A minibinder for Salmonella enterica methionine tRNA cytidine acetyltransferase

The starting design is a 77-residue minibinder that lays two helices and their connecting loop against methionine tRNA cytidine acetyltransferase from Salmonella enterica. All structures and outcomes here are computed, and none has been tested at the bench.

Target sequence, possibly one domain of the protein: MSDIDALRALTSQMTQEGIRRLLVISGDAAWCRERAEAIRAALPGDWLWVAPDAPAQPCCTPQALQTLLGREFRHAIFDAWQGFDAAAFAALSGTLQAGSWLLLLMPPYETWESRPDTDSLRWSDCAQPITTPQFAQHLKRTLSHDPQTLLWRQRQPFCWPSYPSRERWRPATGEPQPEQAAILSRLREMPARRGDGDCRPWARQIGAGRAIHLTDGGHGYRDRTGENGNGYPGSVCR

Starting binder: GDDDDEDDDDDDDDDEDLSESLRKILRKLAEYAELLLRRRPLGLQDGFDQLFVKILKGAPNLRREEYKKHKRRERRR

The predicted pose of the binder on its target:
């Protein structure tokens, strides 16, 4: 089976099983974009390329993603080479349908802790980007512990995994608006009015992510696919 | 926040509560979490949303630490 056939088979399985996956593509900027384009060309979908200087349409900048939260895409590319806007990255994840890939383009994995993050210019009030080594380590740990995340590093072997079949996914019937309304009401009741500098309410909400993602069918995984099998964070090759 | 009588002895007034730029970013994280909740379909069989919440959970505190460390270096110079 060719690599393209393996990718398409896995993607079809993800659609049938109601699964989305993150693929981290880590290497030189040109290599990352070449890999992302090869995947985009191989998979039919409703692709969105997110970058400050995206190479293809349709696209948007990370800062424009909030205007797209009412839409649905199938597959997306988030190019973080020019900065990792974490809020935009999370916003993009909320637009993806079942069976979608999210491709995260990153500098070489070993450089994340020492490389200045250009996104810091938006929040640091500094003239130059600053390094964020603790966040980089946090990101690596978080990705390495997620069984659905794949890591493709330049100059390292990579193969598309295969997973056992799972129960066919069915979309939830109707809208879960009462639960979402209650959570949104709690978010709005947090003390955002103490002053301009009090940001603690959102940090609590982010830390309670399961409360934000309330689904009656999404109470964690019934399927424990994607264990880390070769020592790389979040890399799965079967 | 207590009163505005300037009893802080380490920074100027903006630094007691964070810089305006950082406050705006942290507010956006909260807004995006809210929007994700309203938009996200229910019933999916993945941990995708939990992954993103975990990523965001670390960002605010770590950004505060990196900002404060950098601000202290600038003051020392």
């Amino acid at each position: 089976m060719s690599d393209i056939d393996a990718l398409r088979a896995l993607t079809s399985q993800m659609t049938q099983e109601g699964i989305r996956r993150l693929l981290v593509i880590s290497g030189d900027a040109a290599w990352c974009r070449e890999r992302a384009e090869a995947i985009r060309a191989a998979l039919p979908g409703d692709w969105l390329w997110v970058a400050p200087d995206a190479p293809a349409q349709p696209c948007c900048t990370p800062q424009a993603l909030q205007t797209l939260l009412g839409r649905e895409f199938r597959h997306a590319i988030f190019d973080a080479w020019q900065g990792f806007d974490a809020a935009a990255f999370a916003a993009l994840s909320g637009t993806l349908q079942a069976g979608s890939w999210l491709l995260l383009l990153m500098p070489p994995y070993e450089t994340w802790e020492s490389r200045p993050d250009t996104d810091s210019l938006r929040w640091s009030d500094c003239a130059q980007p600053i390094t964020t080594p603790q966040f980089a380590q946090h990101l690596k740990r978080t990705l390495s512990h997620d069984p659905q995340t794949l890591l493709w590093r330049q100059r390292q072997p990579f193969c598309w995994p295969s997973y056992p079949s799972r129960e066919r996914w069915r979309p939830a019937t109707g809208e879960p608006q009462p639960e979402q309304a209650a959570i949104l009401s709690r978010l709005r009741e947090m003390p955002a009015r103490r002053g301009d500098g009090d940001c603690r309410p959102w940090a609590r909400q982010i830390g309670a992510g399961r409360a934000i993602h309330l689904t009656d069918g999404g109470h964690g995984y019934r399927d424990r696919t994607g264990e880390n099998g070769n020592g790389y964070p979040g890399s799965v090759c079967r | 926040g207590d009163d505005d009588d300037e009893d802080d002895d380490d920074d100027d007034d903006d630094d007691e509560d964070l810089s305006e730029s950082l406050r705006k970013i942290l507010r956006k994280l909260a807004e995006y979490a809210e929007l994700l909740l309203r938009r996200r379909p229910l019933g999916l069989q993945d941990g995708f949303d939990q992954l993103f919440v975990k990523i965001l959970k670390g960002a605010p505190n770590l950004r505060r630490e990196e900002y404060k460390k950098h601000k202290r270096r600038e003051r020392r110079r």

The binder's first helix runs past target Trp123, Ala86, Ala87 and Ala91, and its loop follows the target from Glu17 to Arg20. The second helix sets Phe48 and Phe52 into a largely hydrophobic patch around target Leu102, then continues past target His138 and Phe135. Each mutant of the binder is made from, and compared with, the best design so far, which I call the baseline.

We begin with isoleucine in place of Leu56, which rests on target Ala86 and Ala90 from the second helix. The swap is predicted to be neutral for binding, and leucine stays. The pose shifts, but isoleucine reaches the same alanines, which seem to accept either aliphatic shape.

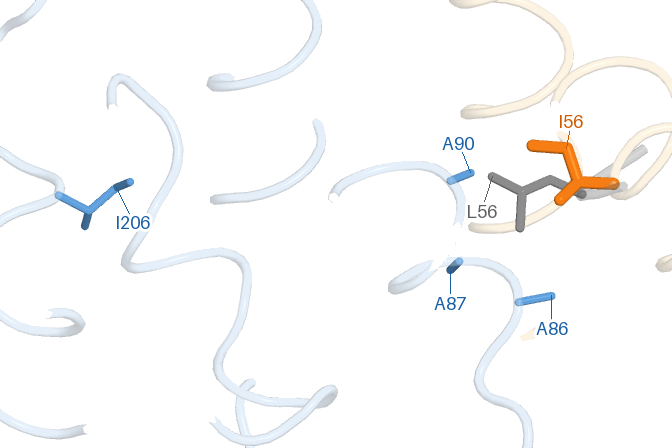
Isoleucine in place of Leu56 near target Ala86 and Ala90, with the old side chain gray, the new one orange and target residues blue. Throughout, dashed lines are the polar contacts of just the one model drawn; only those that persist from model to model count as bonds in the text.

Next is glutamine in place of Tyr32, a first-helix residue lying against target Ala87 and Ala91. This strengthens the modelled association and becomes the baseline. Glutamine keeps both contacts in an adjusted pose, so a slimmer, flexible side chain may let the helix settle more comfortably than the ring does.

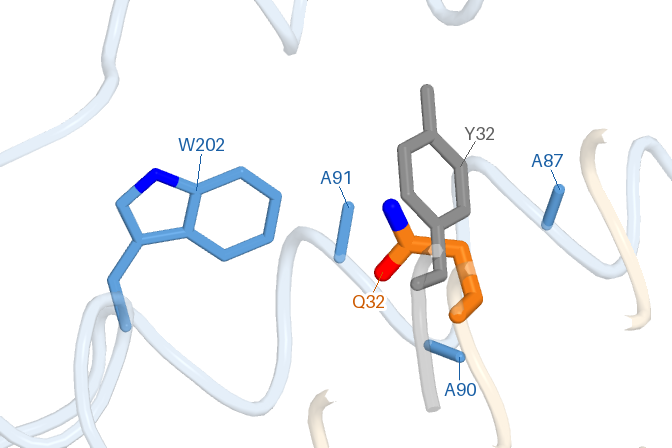
Glutamine in place of Tyr32 near target Ala87 and Ala91, with the old binder overlaid on the new pose.

Methionine in place of Phe48 alters a second-helix residue surrounded by target Arg20, Arg21, Leu22, Ser93, Leu96 and Leu102. Predicted binding moves neither clearly up nor down, so phenylalanine remains. Methionine retains these neighbours except Leu96, although binder Gln32 and Leu51 give up some packing. A flexible hydrophobic chain can apparently stand in for the ring.

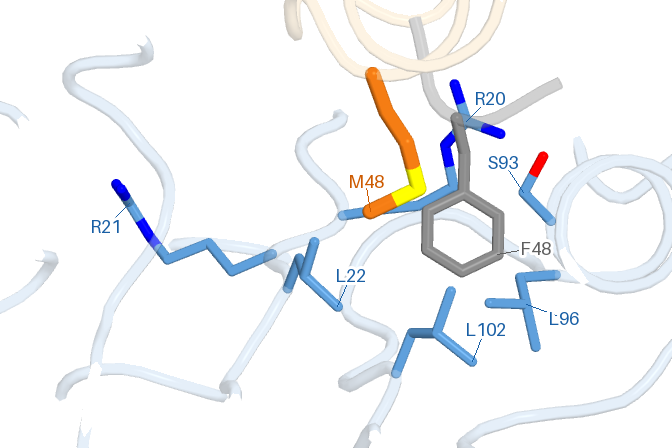
Methionine in place of Phe48 among target Arg20, Leu22, Leu96 and Leu102.

In the loop comes isoleucine in place of Leu42, which only grazes target Ala172. The mutant performs worse than the baseline in the prediction and is dropped. Isoleucine sits more closely on that alanine, but binder Gln32, Asp46 and Arg63 lose packing elsewhere. The local gain probably does not repay the shift in pose.

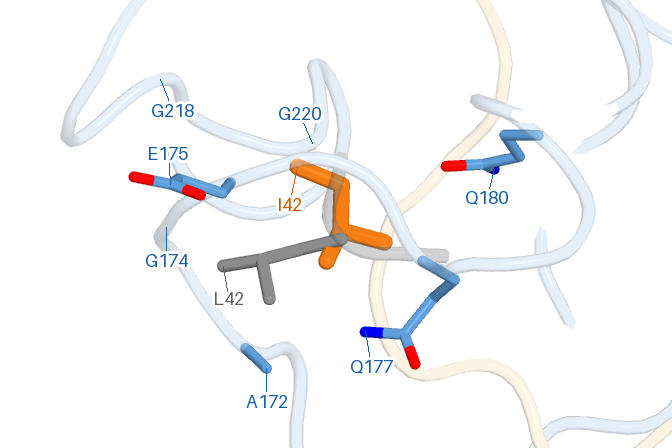
Isoleucine in place of Leu42 near target Ala172, with the old binder overlaid on the new pose.

Tyrosine in place of Phe52 adds a hydroxyl to a second-helix ring that contacts target Phe89, Ala90, Ser93 and Leu102. This mutant is predicted to engage the target far less strongly, and is discarded. Tyrosine keeps Phe89 and Ser93 but loses Ala90 and Leu102. The pocket likely lacks the room, or a suitable partner, for a buried hydroxyl.

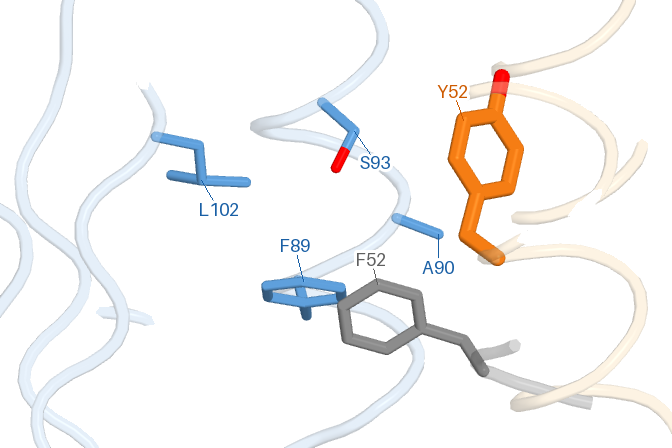
Tyrosine in place of Phe52 beside target Phe89, Ala90, Ser93 and Leu102.

Methionine in place of Arg39 removes a positive loop charge lying close to target Arg20. Computed binding deteriorates, and arginine stays. Methionine finds target Ile183, Leu184 and Leu187, while the binder's first helix gains some contacts but loses others with target Asp125, Trp123 and Ala86. The new hydrophobic contact may draw the binder away from a better seat.

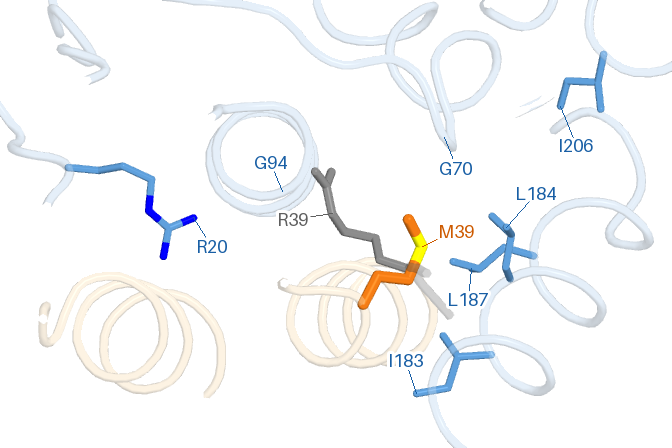
Methionine in place of Arg39, with target Arg20, Ile183, Leu184 and Leu187.

One mutant combines glutamate in place of Leu42, which skims target Ala172, with tryptophan in place of Glu66, a second-helix residue that touches target Thr132 and hydrogen-bonds to the backbone of Gln134 and Phe135. The pair is predicted to be favorable, and both swaps enter the baseline. Glu42 has no lasting contact, whereas Trp66 lies against target Trp123 and Ser124 and hydrogen-bonds to Asp125. The helix also trades other contacts, bringing binder Asn61 onto target Gln134 and Phe135. The broad indole offers a plausible explanation, but this mutant cannot separate the two swaps.

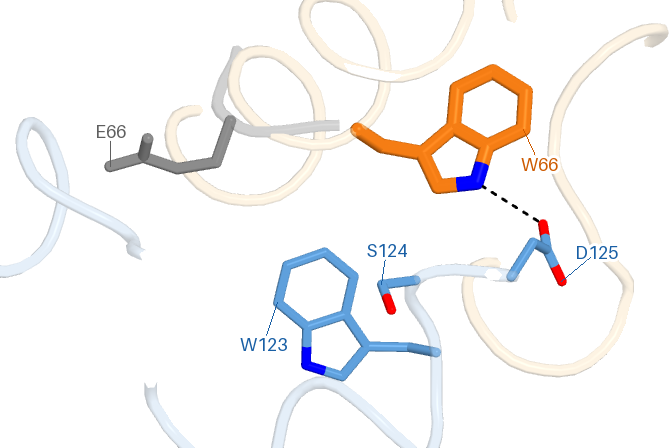
Tryptophan in place of Glu66 beside target Trp123, Ser124 and Asp125, with the old binder overlaid on the new pose.

Just before the first helix, lysine in place of Leu18 changes a residue with no stable target partner. It greatly weakens the predicted association and is not kept. Lysine reaches target Asp125, but the binder adopts a different pose. Attraction to that acid may favor a poorer overall arrangement.

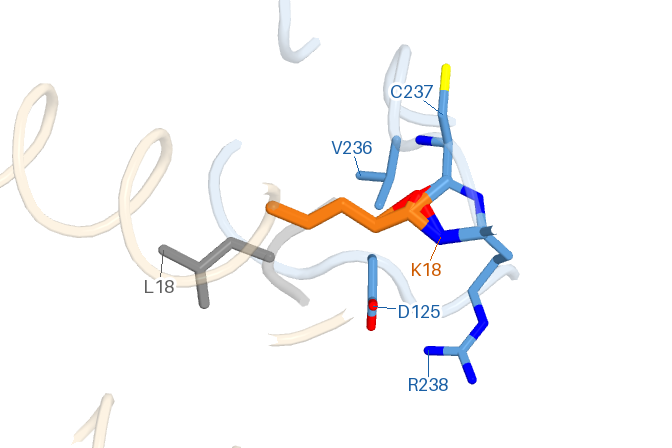
Lysine in place of Leu18, with target Asp125, Val236, Cys237 and Arg238.

Isoleucine in place of Ala30 comes together with histidine in place of Glu65. From the first helix the alanine touches target Ile206; from the second, the glutamate contacts target Thr132 and Pro133 and hydrogen-bonds to the Gln134 backbone. Predicted binding falls steeply, leaving the baseline unchanged. No reliable pose emerges, so crowding at position 30 and loss of the glutamate's hydrogen bond are only guesses.

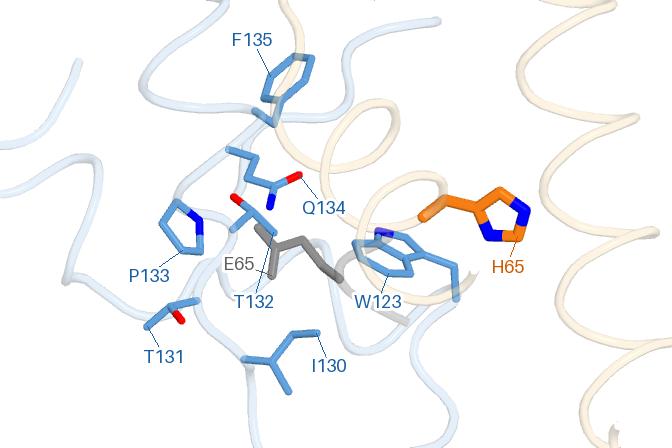
Histidine in place of Glu65 near target Thr132, Pro133 and Gln134, with the mutant laid onto the earlier pose.

Arginine in place of Leu51, which contacts target Leu22 and Asp146, is paired with asparagine in place of Phe52, in the pocket by target Phe89 and Leu102. The mutant fares far worse in the calculation and is set aside. It cannot be placed on the target with confidence. Making both neighbours polar probably strips away a central hydrophobic surface, though the blame cannot be divided.

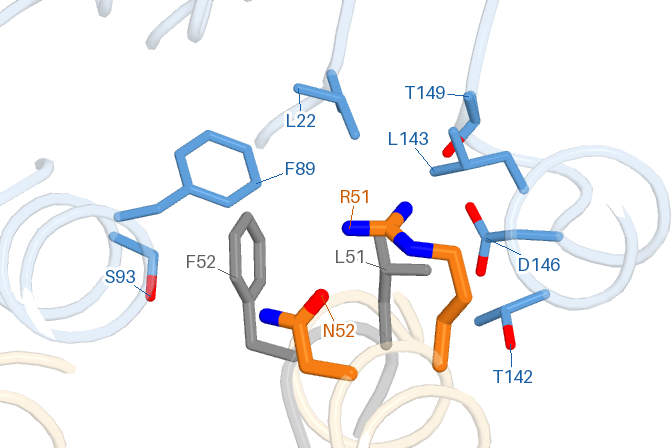
Arginine in place of Leu51 and asparagine in place of Phe52 near target Leu22, Phe89 and Asp146, laid onto the earlier pose.

Then comes arginine in place of Glu34, a first-helix residue now without a steady partner, along with leucine in place of Trp66, which meets target Trp123, Ser124 and Asp125. The mutant is expected to engage less strongly, and neither swap is retained. Arg34 finds no partner either. Leu66 keeps the packing but cannot hydrogen-bond to target Asp125, and binder Arg39, Lys69 and His70 lose contacts. That suggests a cost at position 66, although the charge reversal may also matter.

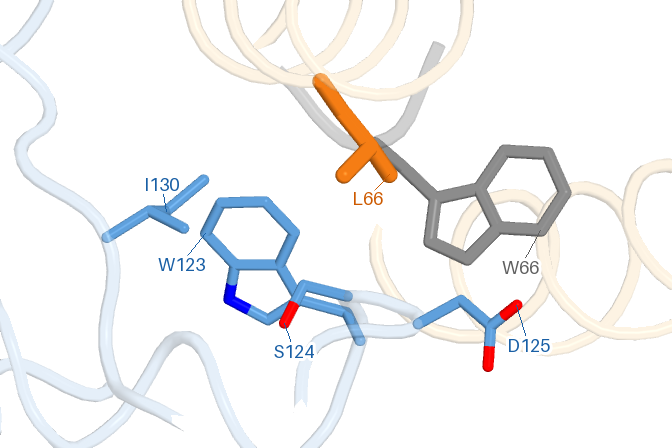
Leucine in place of Trp66 beside target Trp123, Ser124, Asp125 and Ile130.

Arginine in place of Lys24 alters a first-helix position with no persistent target contact. The prediction is essentially neutral, and lysine stays. Arginine likewise remains free of the target and preserves the charge, which probably explains the indifference.

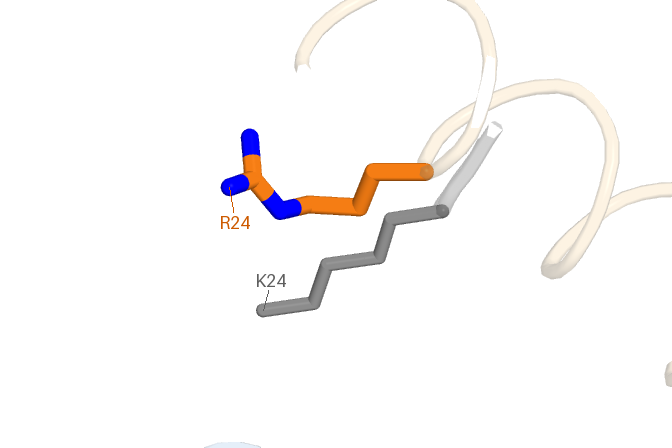
Arginine in place of Lys24, with the old binder overlaid on the new pose and no target residue close enough to draw.

At the end of the loop is leucine in place of Gly47, whose backbone hydrogen-bonds to target Gln148. The modelled association weakens sharply, so glycine is retained. There is no dependable pose to inspect, but the turn into the second helix may need glycine's small size or backbone freedom.

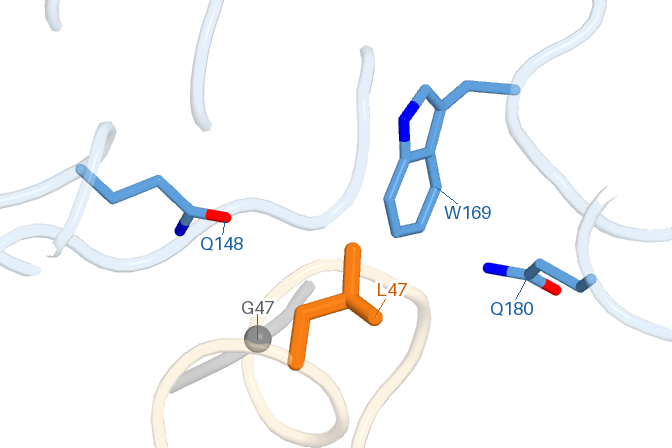
Leucine in place of Gly47 near target Gln148, Trp169 and Gln180, with the mutant laid onto the earlier pose.

Tyrosine in place of Lys57 changes a second-helix residue that leans on target Trp202. Predicted binding goes up, and this mutant becomes the baseline. In the shifted pose, tyrosine only brushes target His138 and Arg186, so the contacts do not explain the gain.

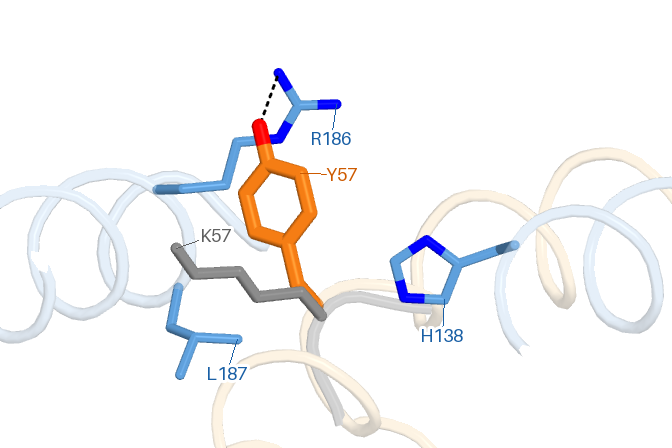
Tyrosine in place of Lys57 near target His138, Arg186 and Leu187, with the old binder overlaid on the new pose.

Arginine in place of that lightly touching Tyr57 is combined with leucine in place of His70, a second-helix residue that hydrogen-bonds to the target's Ser124 backbone and rests on Asp125. The mutant is predicted to perform far worse and is dropped. Arg57 just reaches target His138, Leu70 has no stable contact, and binder Trp66 loses its bond to target Asp125. This end of the helix seems to loosen, though either swap could contribute.

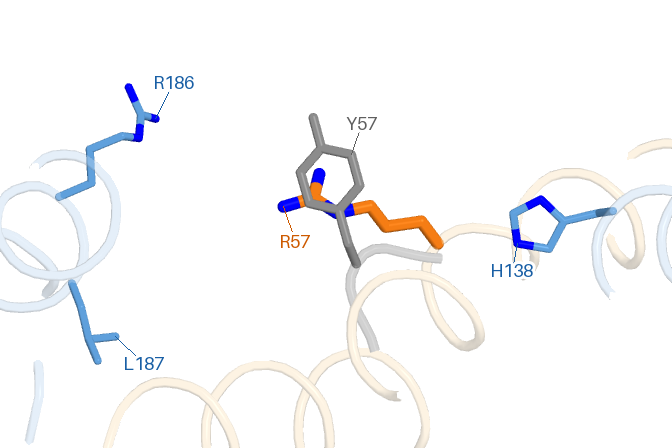
Arginine in place of Tyr57 near target His138, Arg186 and Leu187.

Leucine in place of Trp66 now appears alone, again removing the indole from target Trp123, Ser124 and Asp125. The mutant engages far less strongly in the model, and tryptophan stays. Leucine touches only Trp123, and the hydrogen bond from this position to Asp125 is gone. With the swap isolated, it seems that the site benefits from the indole's breadth, its hydrogen-bond donor, or both.

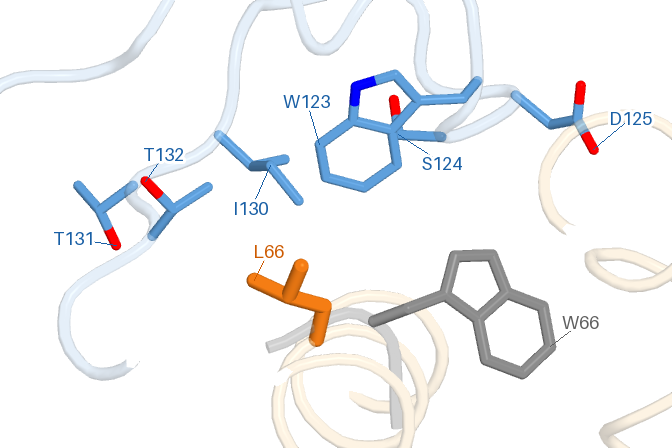
Leucine in place of Trp66, with target Trp123, Ser124, Asp125 and Thr132.

A helical turn earlier, aspartate in place of Leu62 changes a side chain lying against target Trp123 and Phe135. Predicted binding deteriorates severely, and the swap is rejected. Aspartate turns to target Thr132 and Gln134, hydrogen-bonding to the backbone of Gln134 and Phe135. Salt bridges appear elsewhere, but binder Ser19, Ser21 and Ile55 lose contacts. The new polar interactions apparently cannot replace leucine's cover of the aromatic rings.

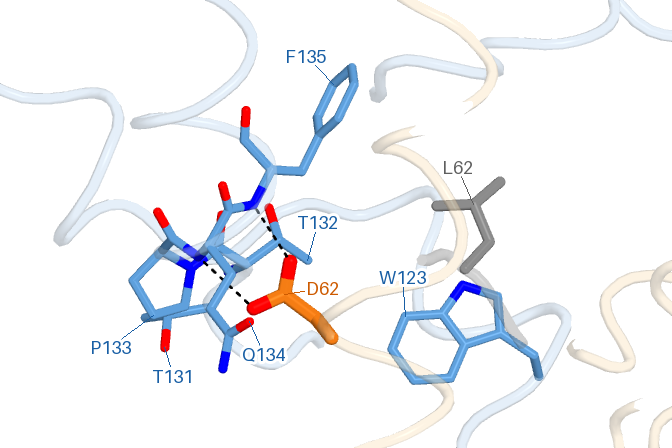
Aspartate in place of Leu62 near target Trp123, Gln134 and Phe135, with the old binder overlaid on the new pose.

Arginine in place of Leu44, a loop residue tucked against target Gly18, Arg20 and Ala98, comes with leucine in place of His70, the partner of target Ser124 and Asp125. The pair is computed to be highly unfavorable, and the baseline stands. Arg44 merely grazes target Trp169, Leu70 again lacks a partner, and binder Gln45 loses its backbone bonds to target Gly18 and Arg166. Repulsion from target Arg20 may dislodge the loop, but its effect cannot be separated from losing the histidine.

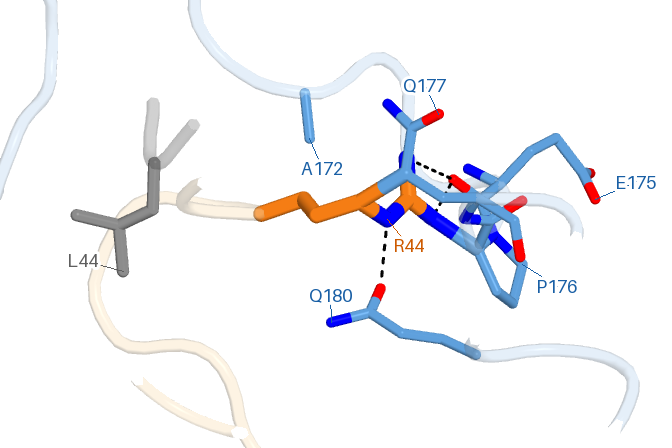
Arginine in place of Leu44 near target Ala172, Glu175 and Gln177, with the old binder overlaid on the new pose.

The best design overall carries glutamine in place of Tyr32, glutamate in place of Leu42, tyrosine in place of Lys57 and tryptophan in place of Glu66. It is predicted to bind far better than the start, with a confidently modelled interface.

Final binder: GDDDDEDDDDDDDDDEDLSESLRKILRKLAEQAELLLRRRPEGLQDGFDQLFVKILYGAPNLRREWYKKHKRRERRR

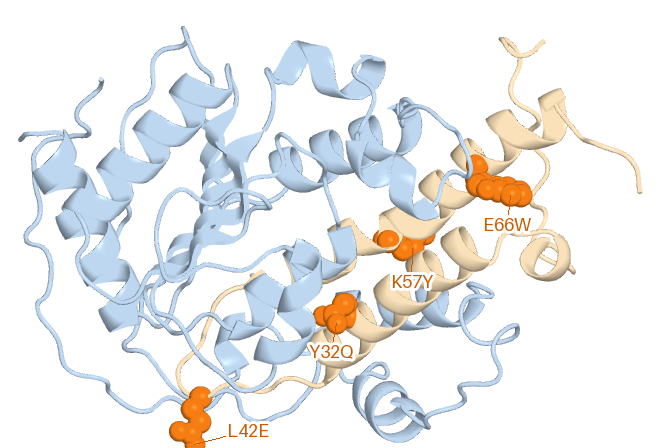
The whole final complex, with the target pale blue, the binder pale orange and the side chains that differ from the start as orange spheres.

The predictions favor a binder whose second helix presents a continuous hydrophobic face. Phenylalanine suits position 52, against target Phe89 and Leu102, while 48 accepts phenylalanine or methionine and 56 accepts leucine or isoleucine. Farther along, they favor leucine at 62 against target Trp123 and Phe135, and tryptophan at 66 for both packing and a hydrogen bond to target Asp125. Glutamine at 32, which in the final model bonds to the target's Ala91 backbone, is preferred to tyrosine, and tyrosine at 57 helps for reasons that remain unclear.

In the loop, the models favor keeping Arg39 and Gly47, with binder Gln45 and Asp46 fastened along target Glu17 to Arg20. Binder Leu44, Leu51, Glu65 and His70 also look worth preserving, though each is changed only in a pair. What they discourage is a hydroxyl on the ring at 52, an acid at 62, leucine at 66, lysine at 18, and new local contacts that come at the expense of the wider interface.